Designing a nanobody against UPF0234 protein A7sIIA15_00760

How can one binder suit exposed backbone, greasy side chains and charged groups all at once? That is the problem at this site on UPF0234 protein A7sIIA15_00760, from Actinomycetota, where a strand offers hydrogen bonds and nearby helices present both nonpolar and acidic surfaces.

Target sequence: MAADASFDVTSKIDRMELDNAINQAIREIDTRFDFKNTGSKIELEGEKVLIEADTEERAKAALDVVKDKMIKRGVSLKHLDAGAPQLSGKIYKIAAPLKEGISTENAKKIAKLVRDEGPKSVKTQIQGDELRVTSKSRDDLQATMAMIKDGGWDFAVQFTNFR

Starting nanobody: QVQLQESGGGLVQAGGSLRLSCTASGRTDGTLLMGWFRQAPGKEREFVATVNLLIGTTDYADSVKGRFTISRDNAKNTVYLQMNSLKPEDTAVYYCAAGNNSFPLRPSNYNYWGQGTQVTVSS

Co-folded model of the target and the binder:
């Protein structure tokens, strides 16, 4: 029996592009006169982006620079879970954890959409932090990929391992 | 294996237009993205444009948005790059690329490459 067609739904950050985005943001903060001598700082530390600044508004502005660079480098902002600025001593801090992987809860949301609204030939299988989508019909996979792409999720989705 | 063949390159005056074509042959049923990269002398290969062959979504480098348009003809297994308002800075070898994922920007995300076609824009 011929193998079905398939693709995987994933939520992964291209780490080289993220690094590029963060470095570009750091360089912009270092060169703009409205950030000079303000204590403004952007770091990528493990799985989170850390921002410090002397005022709440400057911390938010630095975060906006990070977001702009992420968009330009093709890294979805849905990977970034930025909190509100928090005052710590004399410095405002933003911690923005990075989100990757399709959680079981989110995988179930995708699977439900496919089951309820998608072609009946399409099957889904949760595999760790990814969701595998298979069908004997390539047209049905096309419709399903489009449906998932347009699903309005609050997490980033990408497709890989198309076969 | 997938083989990619580019055509349509050449010499053109600044402000002019060219249309590049890339035809895929072989086992194309696992190809999700097709698109274009370019490489000027002494520079690294850079992203230009890509299209998702299944759902039609496109991505463009900022430097070409509004001037270049990528399109596809699935019946011919061909993608096109319409390049308008060409500048000397667009001078490069243009490479067609194909991959099985939806990450468009880095060359390492693409499994198959064409031989390249030269585009030269004179001032």
């Amino acid at each position: 029996m011929a193998a079905d067609a398939s693709f995987d739904v994933t939520s992964k950050i291209d780490r080289m592009e993220l690094d590029n985005a963060i470095n570009q943001a750091i360089r912009e903060i270092d060169t703009r006169f409205d950030f000079k001598n303000t204590g403004s700082k952007i770091e990528l530390e493990g799985e989170k982006v850390l921002i410090e600044a002397d005022t709440e508004e400057r911390a938010k502005a630095a975060l906006d620079v990070v977001k702009d660079k992420m968009i330009k480098r093709g890294v979805s902002l849905k990977h970034l879970d930025a909190g509100a600025p928090q005052l710590s001593g004399k410095i405002y801090k933003i911690a923005a954890p990075l989100k990757e992987g399709i959680s079981t809860e989110n995988a179930k949301k995708i699977a439900k959409l496919v089951r309820d609204e998608g072609p009946k030939s399409v099957k889904t299988q949760i595999q760790g932090d990814e969701l595998r989508v298979t069908s004997k019909s390539r047209d049905d996979l096309q419709a399903t990929m489009a449906m998932i792409k347009d699903g309005g999720w609050d997490f980033a989705v990408q497709f890989t391992n198309f076969r | 294996q997938v083989q990619l063949q580019e055509s349509g390159g050449g010499l053109v005056q600044a402000g002019g237009s060219l249309r590049l074509s890339c035809t895929a042959s072989g086992r194309t049923d696992g190809t999700l993205l097709m698109g274009w990269f370019r490489q000027a002398p002494g520079k690294e290969r850079e992203f230009v444009a890509t299209v998702n062959l299944l759902i039609g979504t496109t991505d463009y480098a900022d430097s070409v948005k509004g001037r270049f348009t990528i399109s596809r003809d699935n019946a011919k297994n061909t993608v096109y790059l319409q390049m308008n308002s060409l500048k000397p800075e667009d001078t490069a070898v243009y490479y067609c690329a194909a991959g099985n994922n939806s990450f468009p920007l880095r060359p390492s995300n693409y499994n198959y490459w064409g031989q390249g076609t030269q585009v030269t824009v004179s001032s």

All structures and effects on binding described here come from computation, with nothing measured. Residues are numbered sequentially along each chain, without an antibody numbering scheme. Every mutation is in the nanobody, and each mutant is built from and compared with the best design so far.

1. What happens with Leu54Phe in CDR2 and Leu105Tyr in CDR3? Predicted affinity increases, and both mutations are kept. Phe54 retains leucine's contacts with target Gln142, Met145 and Phe162 and adds Leu141. Leu105 rested against target Arg73, whereas Tyr105 also reaches Glu17 and Gly74. The larger rings may cover more surface, though neither can be credited alone.

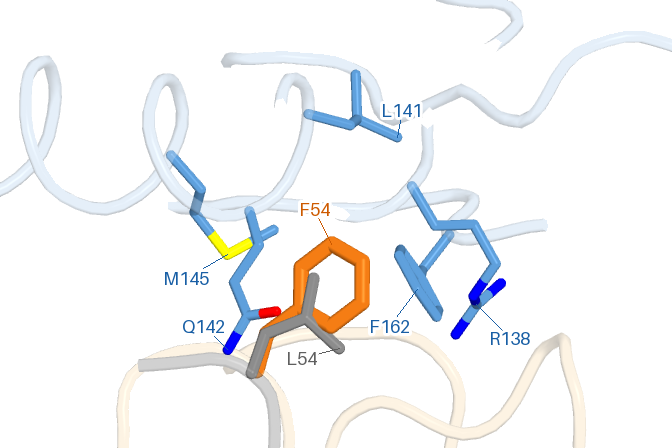
Leu54Phe, with the old side chain gray, the new one orange, and target residues including Leu141, Met145 and Phe162 blue. These views use one predicted model apiece and draw its polar contacts as dashes; the text counts only contacts that most of the models share.

2. How does Phe54Leu fare alongside the CDR3 mutations Phe103Ile and Pro104Thr? The predicted loss is large. Phe103 lay against target Lys12, Gln158 and Thr160, while Pro104 had no consistent partner. The mutant cannot be placed reliably on the target, so its contacts are unknown. Removing a ring and a stiffening proline together may unsettle the loop.

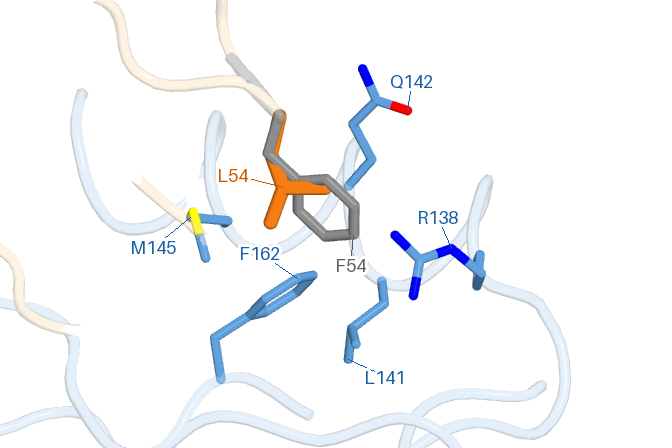
Phe54Leu, overlaid on the earlier pose, near target Leu141, Met145 and Phe162.

3. What follows from Thr31Val, Thr57Ser and Arg106Asn, one in each CDR? Computed binding goes up sharply, and all three carry forward. Arg106 formed salt bridges with target Asp14 and Glu17; Asn106 instead hydrogen-bonds to Asp14 while still touching target Met16 and Glu17. Position 31 grazes target Phe162 as before, and Ser57 now brushes target Lys149. A compact amide may fit this acidic patch better than a long, flexible cation.

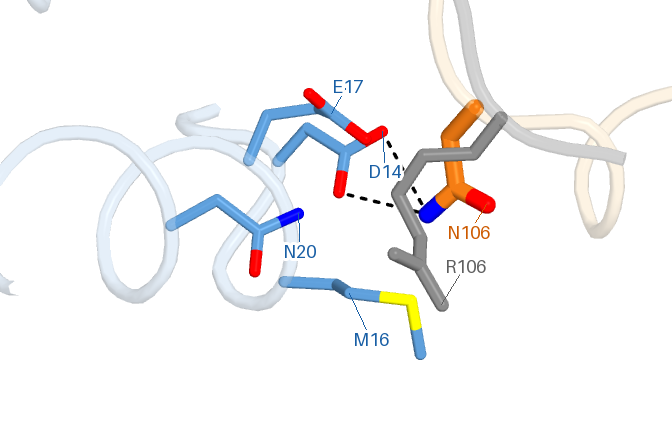
Arg106Asn beside target Asp14, Met16 and Glu17.

4. What do Asp29Glu, Phe54Pro and Phe103Thr do together? The modelled interaction gets much weaker, and no dependable complex emerges. Asp29 in CDR1 had a backbone hydrogen bond to target Arg138, as Phe54 did to target Gln142. Proline restricts the backbone and could distort CDR2, while threonine offers far less packing surface than Phe103.

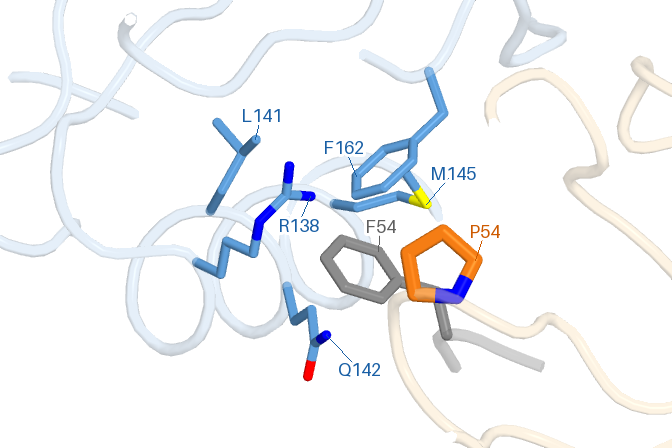
Phe54Pro near target Arg138, Gln142 and Met145.

5. Where do Val31Ile, Phe54Leu and Asn106Arg lead? They bring a large predicted loss. Ile31 only skims target Phe162, as valine did, and Leu54 gives up target Arg138 and Leu141. Arg106 restores the salt bridges to target Asp14 and Glu17, so pairing opposite charges is no guarantee of a better design.

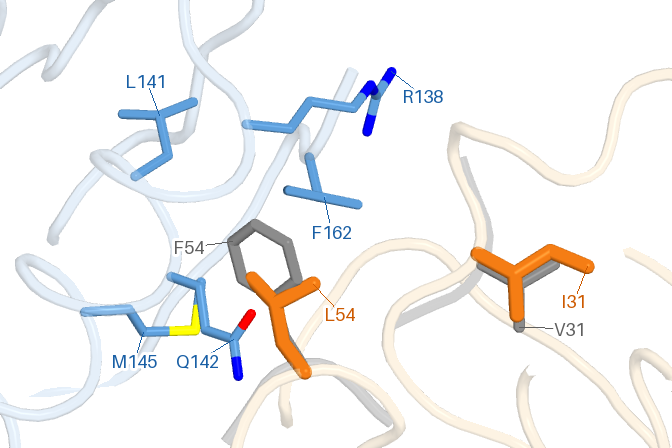
Phe54Leu and Val31Ile near target Arg138, Leu141 and Phe162.

6. What about Leu32Ile in CDR1 with Phe103Met? Predicted affinity decreases steeply, leaving the binding position uncertain. Leu32 had nestled against target Met145 and Phe162, and Phe103 against target Lys12, Gln158 and Thr160. Both replacements remain hydrophobic, which suggests that shape matters at one or both positions.

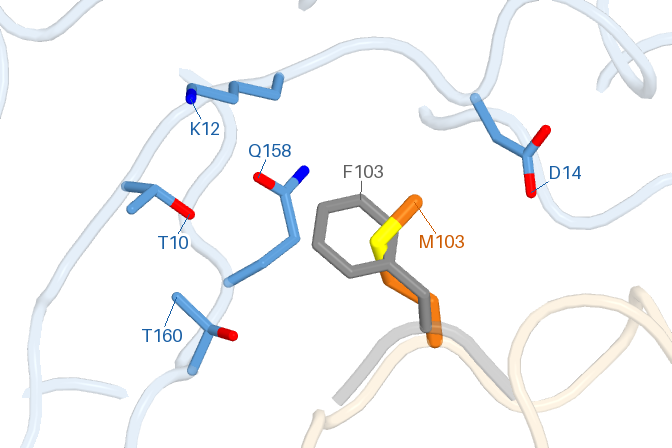
Phe103Met near target Lys12, Gln158 and Thr160.

7. How does the design respond to Tyr105Arg and Asn106Tyr? Computed binding goes down a long way. Arg105 gains a hydrogen bond to the backbone of target Lys72 but leaves target Glu17. Tyr106 touches only target Met16, losing Glu17 and the hydrogen bond to Asp14. Withdrawal from the acidic patch plausibly outweighs the new bond.

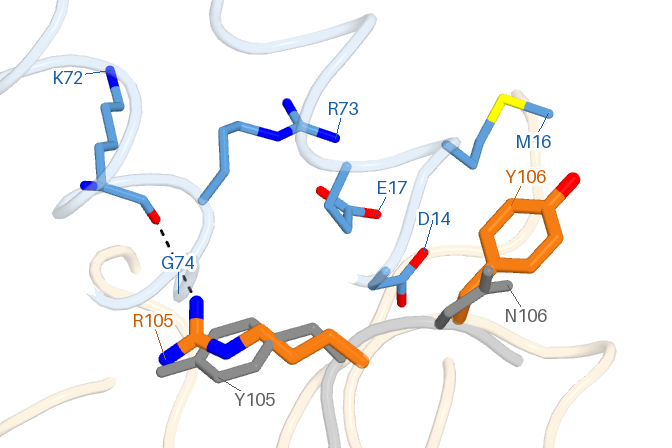
Tyr105Arg and Asn106Tyr near target Asp14, Met16, Glu17 and Lys72.

8. What comes of Ile55Leu in CDR2 with Asn101Met and Asn109Leu in CDR3? The combination is predicted to be very harmful. Leu55 keeps target Met145, Ala146 and Lys149, and Met101 keeps target Thr160. Leu109, however, cannot make asparagine's hydrogen bond to target Asp14, and binder Asn106 slips off target Glu17. Depriving a carboxylate of a polar partner is one likely cost.

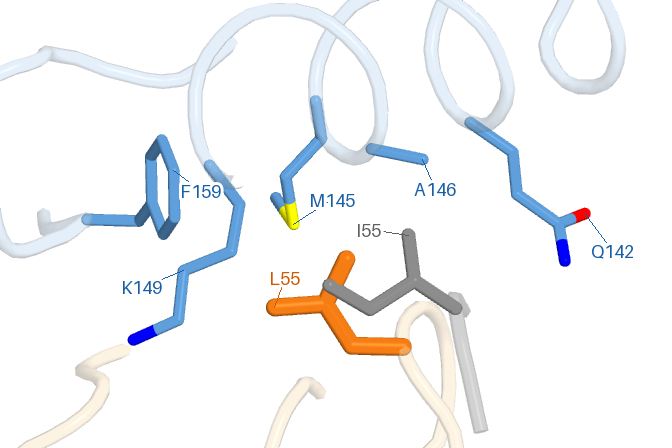
Ile55Leu beside target Met145, Ala146 and Lys149.

9. Which way do Ile55Trp and Ser102Asp move the design? The modelled interaction gets weaker. Asp102 keeps the backbone pairing with target Phe159 and touches Gln158, but loses the hydrogen bond from serine's hydroxyl to the Phe159 backbone. Trp55 adds a contact with Phe159, yet binder Leu32 loses target Phe162 and binder Phe54 loses target Leu141, as though the bulky ring displaces its neighbors.

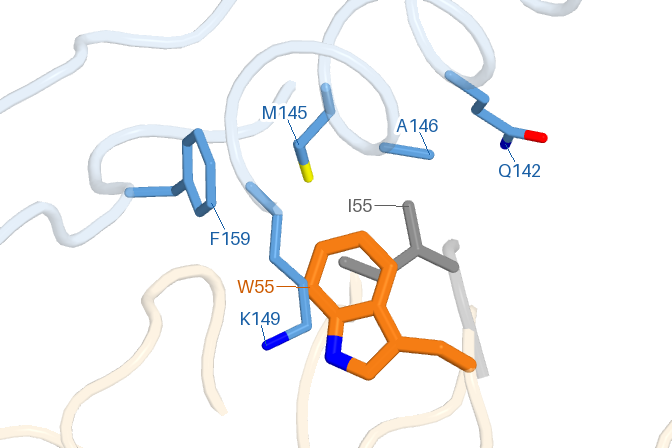
Ile55Trp near target Met145, Lys149 and Phe159.

10. What is the effect of Gly30Phe in CDR1 and Asn100His in CDR3? Predicted affinity decreases. Phe30 rests on target Phe162 and Arg163, which glycine hardly reached. His100 preserves the backbone pairing with target Phe162 but drops that with Asn161. The added surface may not repay a poorer backbone fit.

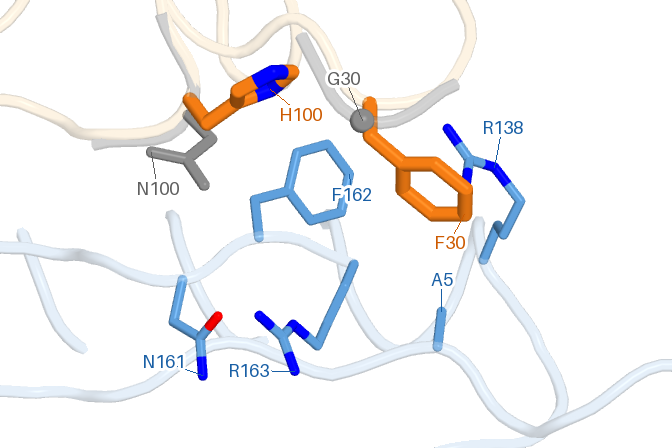
Asn100His and Gly30Phe near target Asn161, Phe162 and Arg163.

11. What happens when Leu33Ile in CDR1 joins Pro104Tyr? There is a predicted gain, and this mutant becomes the best design so far. Position 33 has no lasting target contact before or after. Tyr104 just grazes target Gly74, which binder Tyr105 now leaves. These contacts do not explain the improvement.

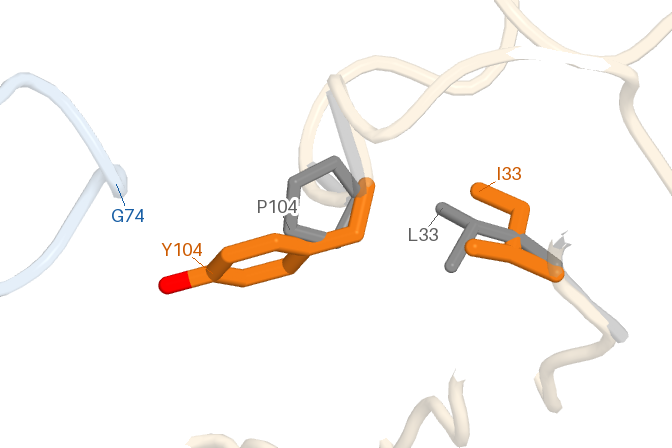
Pro104Tyr and Leu33Ile, shown with target Gly74.

12. How do Ser57Thr and Asn106Arg turn out? Computed binding goes down. Ser57 by now sits against target Lys149, which threonine scarcely meets. Arg106 again forms salt bridges with target Asp14 and Glu17, but the hydrogen bonds from binder Asn106 and Asn109 to Asp14 both vanish. The paired asparagines may serve this carboxylate better, although position 57 could share the responsibility.

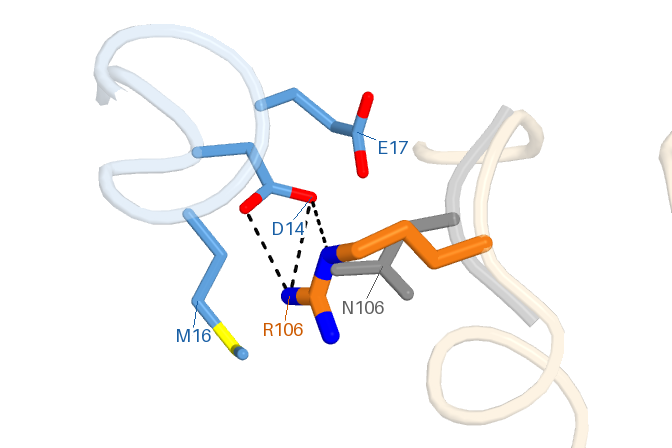
Asn106Arg beside target Asp14, Met16 and Glu17.

13. What results from Phe54Lys with Ser102Ala? Predicted affinity decreases greatly, and the model finds no trustworthy arrangement. Lysine would bring a charge to where Phe54 met target Leu141, Met145 and Phe162. Alanine lacks the hydroxyl that bonded to the backbone of target Phe159. Either change could be costly.

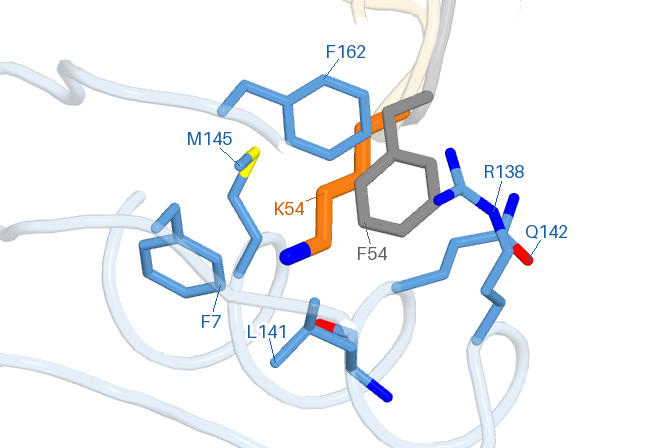
Phe54Lys, overlaid on the earlier pose, near target Leu141, Met145 and Phe162.

14. What about Gly30Val and Phe103Leu? The pair is predicted to be harmful. Val30 stays at the fringe of target Phe162. Phe103 spanned target Thr10, Lys12, Gln158 and Thr160, whereas leucine reaches only Gln158. Binder Asn106 also shifts its hydrogen bond from target Asp14 to Glu17. The lost reach of the ring seems the likelier cause.

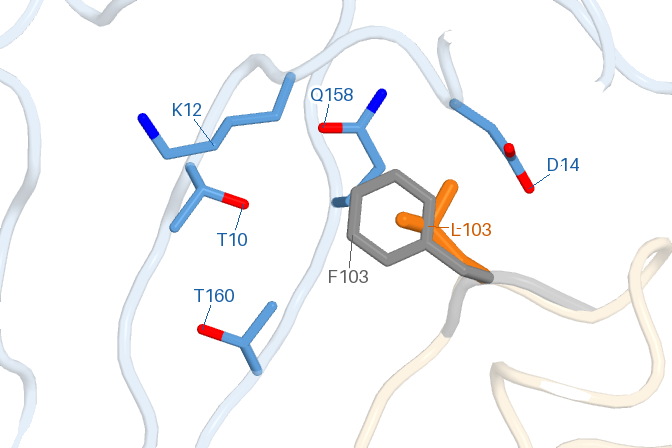
Phe103Leu near target Thr10, Lys12, Gln158 and Thr160.

15. Where do Gly30Ser and Phe54Leu leave the design? Computed binding is about unchanged, and the mutations are not kept. Ser30 adds only a faint touch on target Arg163. Leu54 loses target Leu141 but holds Met145, Phe162 and the backbone hydrogen bond to Gln142. Unless serine masks a cost, leucine is adequate here, which points toward the accompanying mutations in mutants 1, 2 and 5.

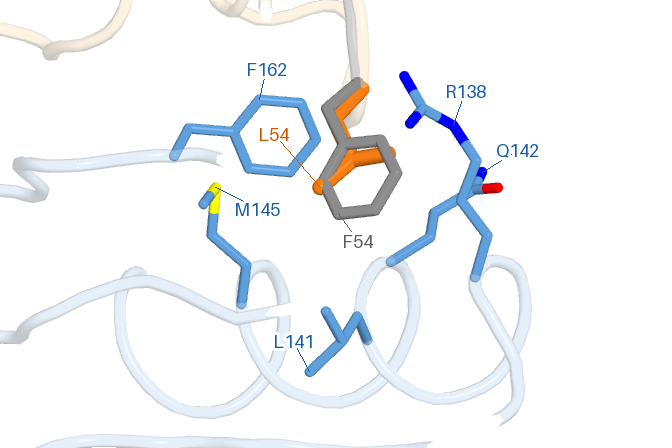
Phe54Leu beside target Leu141, Gln142, Met145 and Phe162.

16. What if Phe54Leu is paired with Tyr105Gly? The modelled interaction gets weaker. Leu54 again keeps most of phenylalanine's partners, this time exchanging target Leu141 for Arg138. Gly105 loses target Arg73 and hardly meets Glu17. Given the previous mutant, the missing tyrosine ring probably accounts for the loss.

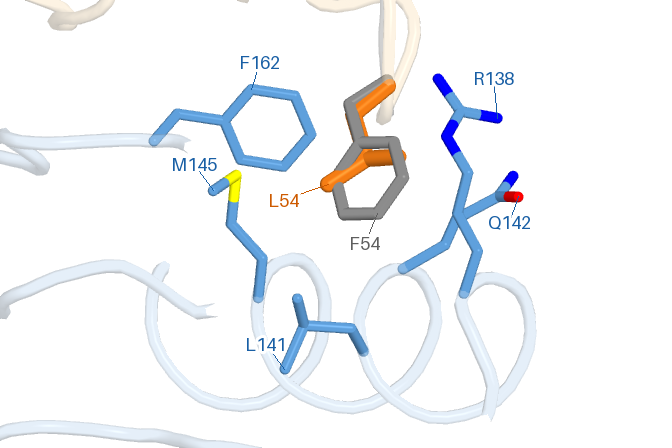
Phe54Leu near target Arg138, Gln142 and Met145.

17. How do Asn101Glu and Asn106Leu fare? They give a large predicted loss, with no reliable structure to inspect. Asn101 lay against target Thr160, and glutamate adds length and charge there. Leu106 cannot hydrogen-bond to target Asp14 as asparagine did, so it may be a poor neighbor for the acidic patch.

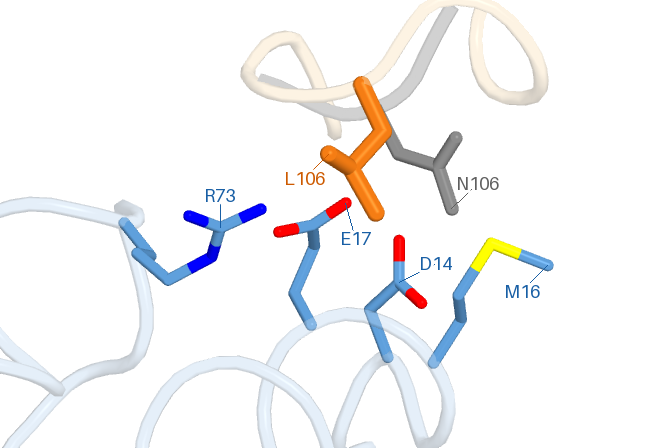
Asn106Leu, overlaid on the earlier pose, near target Asp14, Met16 and Glu17.

18. What do Ser57Asn, Asn101Arg and Asn109Val bring? Computed binding goes down sharply, and the nanobody's placement becomes unclear. Ser57 contacted target Lys149, Asn101 touched target Thr160, and Asn109 hydrogen-bonded to target Asp14. Valine cannot supply that bond, and arginine may crowd the strand, but their effects cannot be separated.

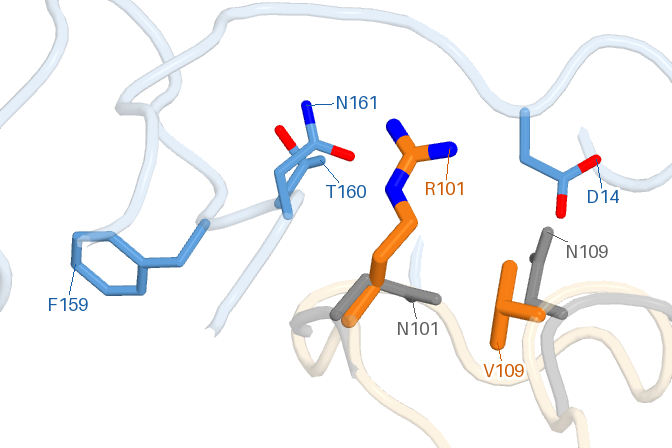
Asn101Arg and Asn109Val, overlaid on the earlier pose, near target Asp14 and Thr160.

The best design overall is mutant 11, which carries Thr31Val, Leu33Ile, Leu54Phe, Thr57Ser, Pro104Tyr, Leu105Tyr and Arg106Asn. Its predicted binding is far stronger than that of the starting nanobody, and its interface is modelled with confidence.

Final sequence: QVQLQESGGGLVQAGGSLRLSCTASGRTDGVLIMGWFRQAPGKEREFVATVNLFIGSTDYADSVKGRFTISRDNAKNTVYLQMNSLKPEDTAVYYCAAGNNSFYYNPSNYNYWGQGTQVTVSS

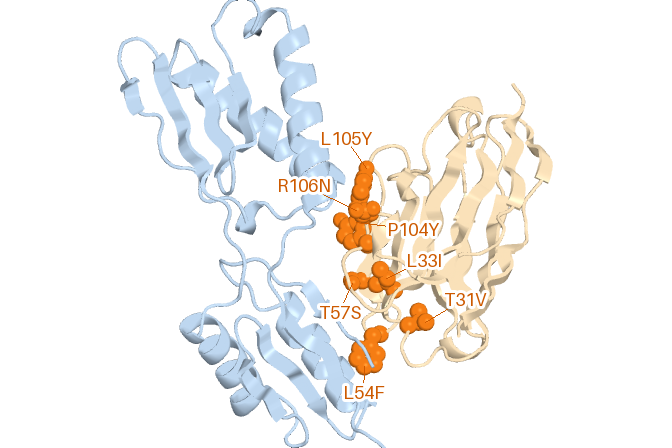
The final complex, with the target pale blue, the binder pale orange and side chains that differ from the start as orange spheres.

So what does this target want from a binder? Along its strand, the predictions favor a CDR3 whose backbone pairs with target Phe159 and Phe162 through binder Ser102 and Asn100, with the serine hydroxyl adding a hydrogen bond. They also favor aromatic rings at binder position 103, spanning target Lys12, Gln158 and Thr160, and at position 105, against target Glu17 and Arg73.

Around target Met145, they favor hydrophobic binder residues: Leu32, Ile55, and phenylalanine or probably leucine at 54. At target Asp14, they prefer the short, neutral amides of binder Asn106 and Asn109. The final model also has a salt bridge from the binder's framework Asp62 to target Lys72.

Because mutations always came in groups, each warning is an inference. The predictions argue against proline or lysine at binder position 54, tryptophan at 55, removing the hydroxyl at 102 or the rings at 103 and 105, and greasy side chains at 106 or 109. They also disfavor arginine at 106, however inviting its salt bridges look.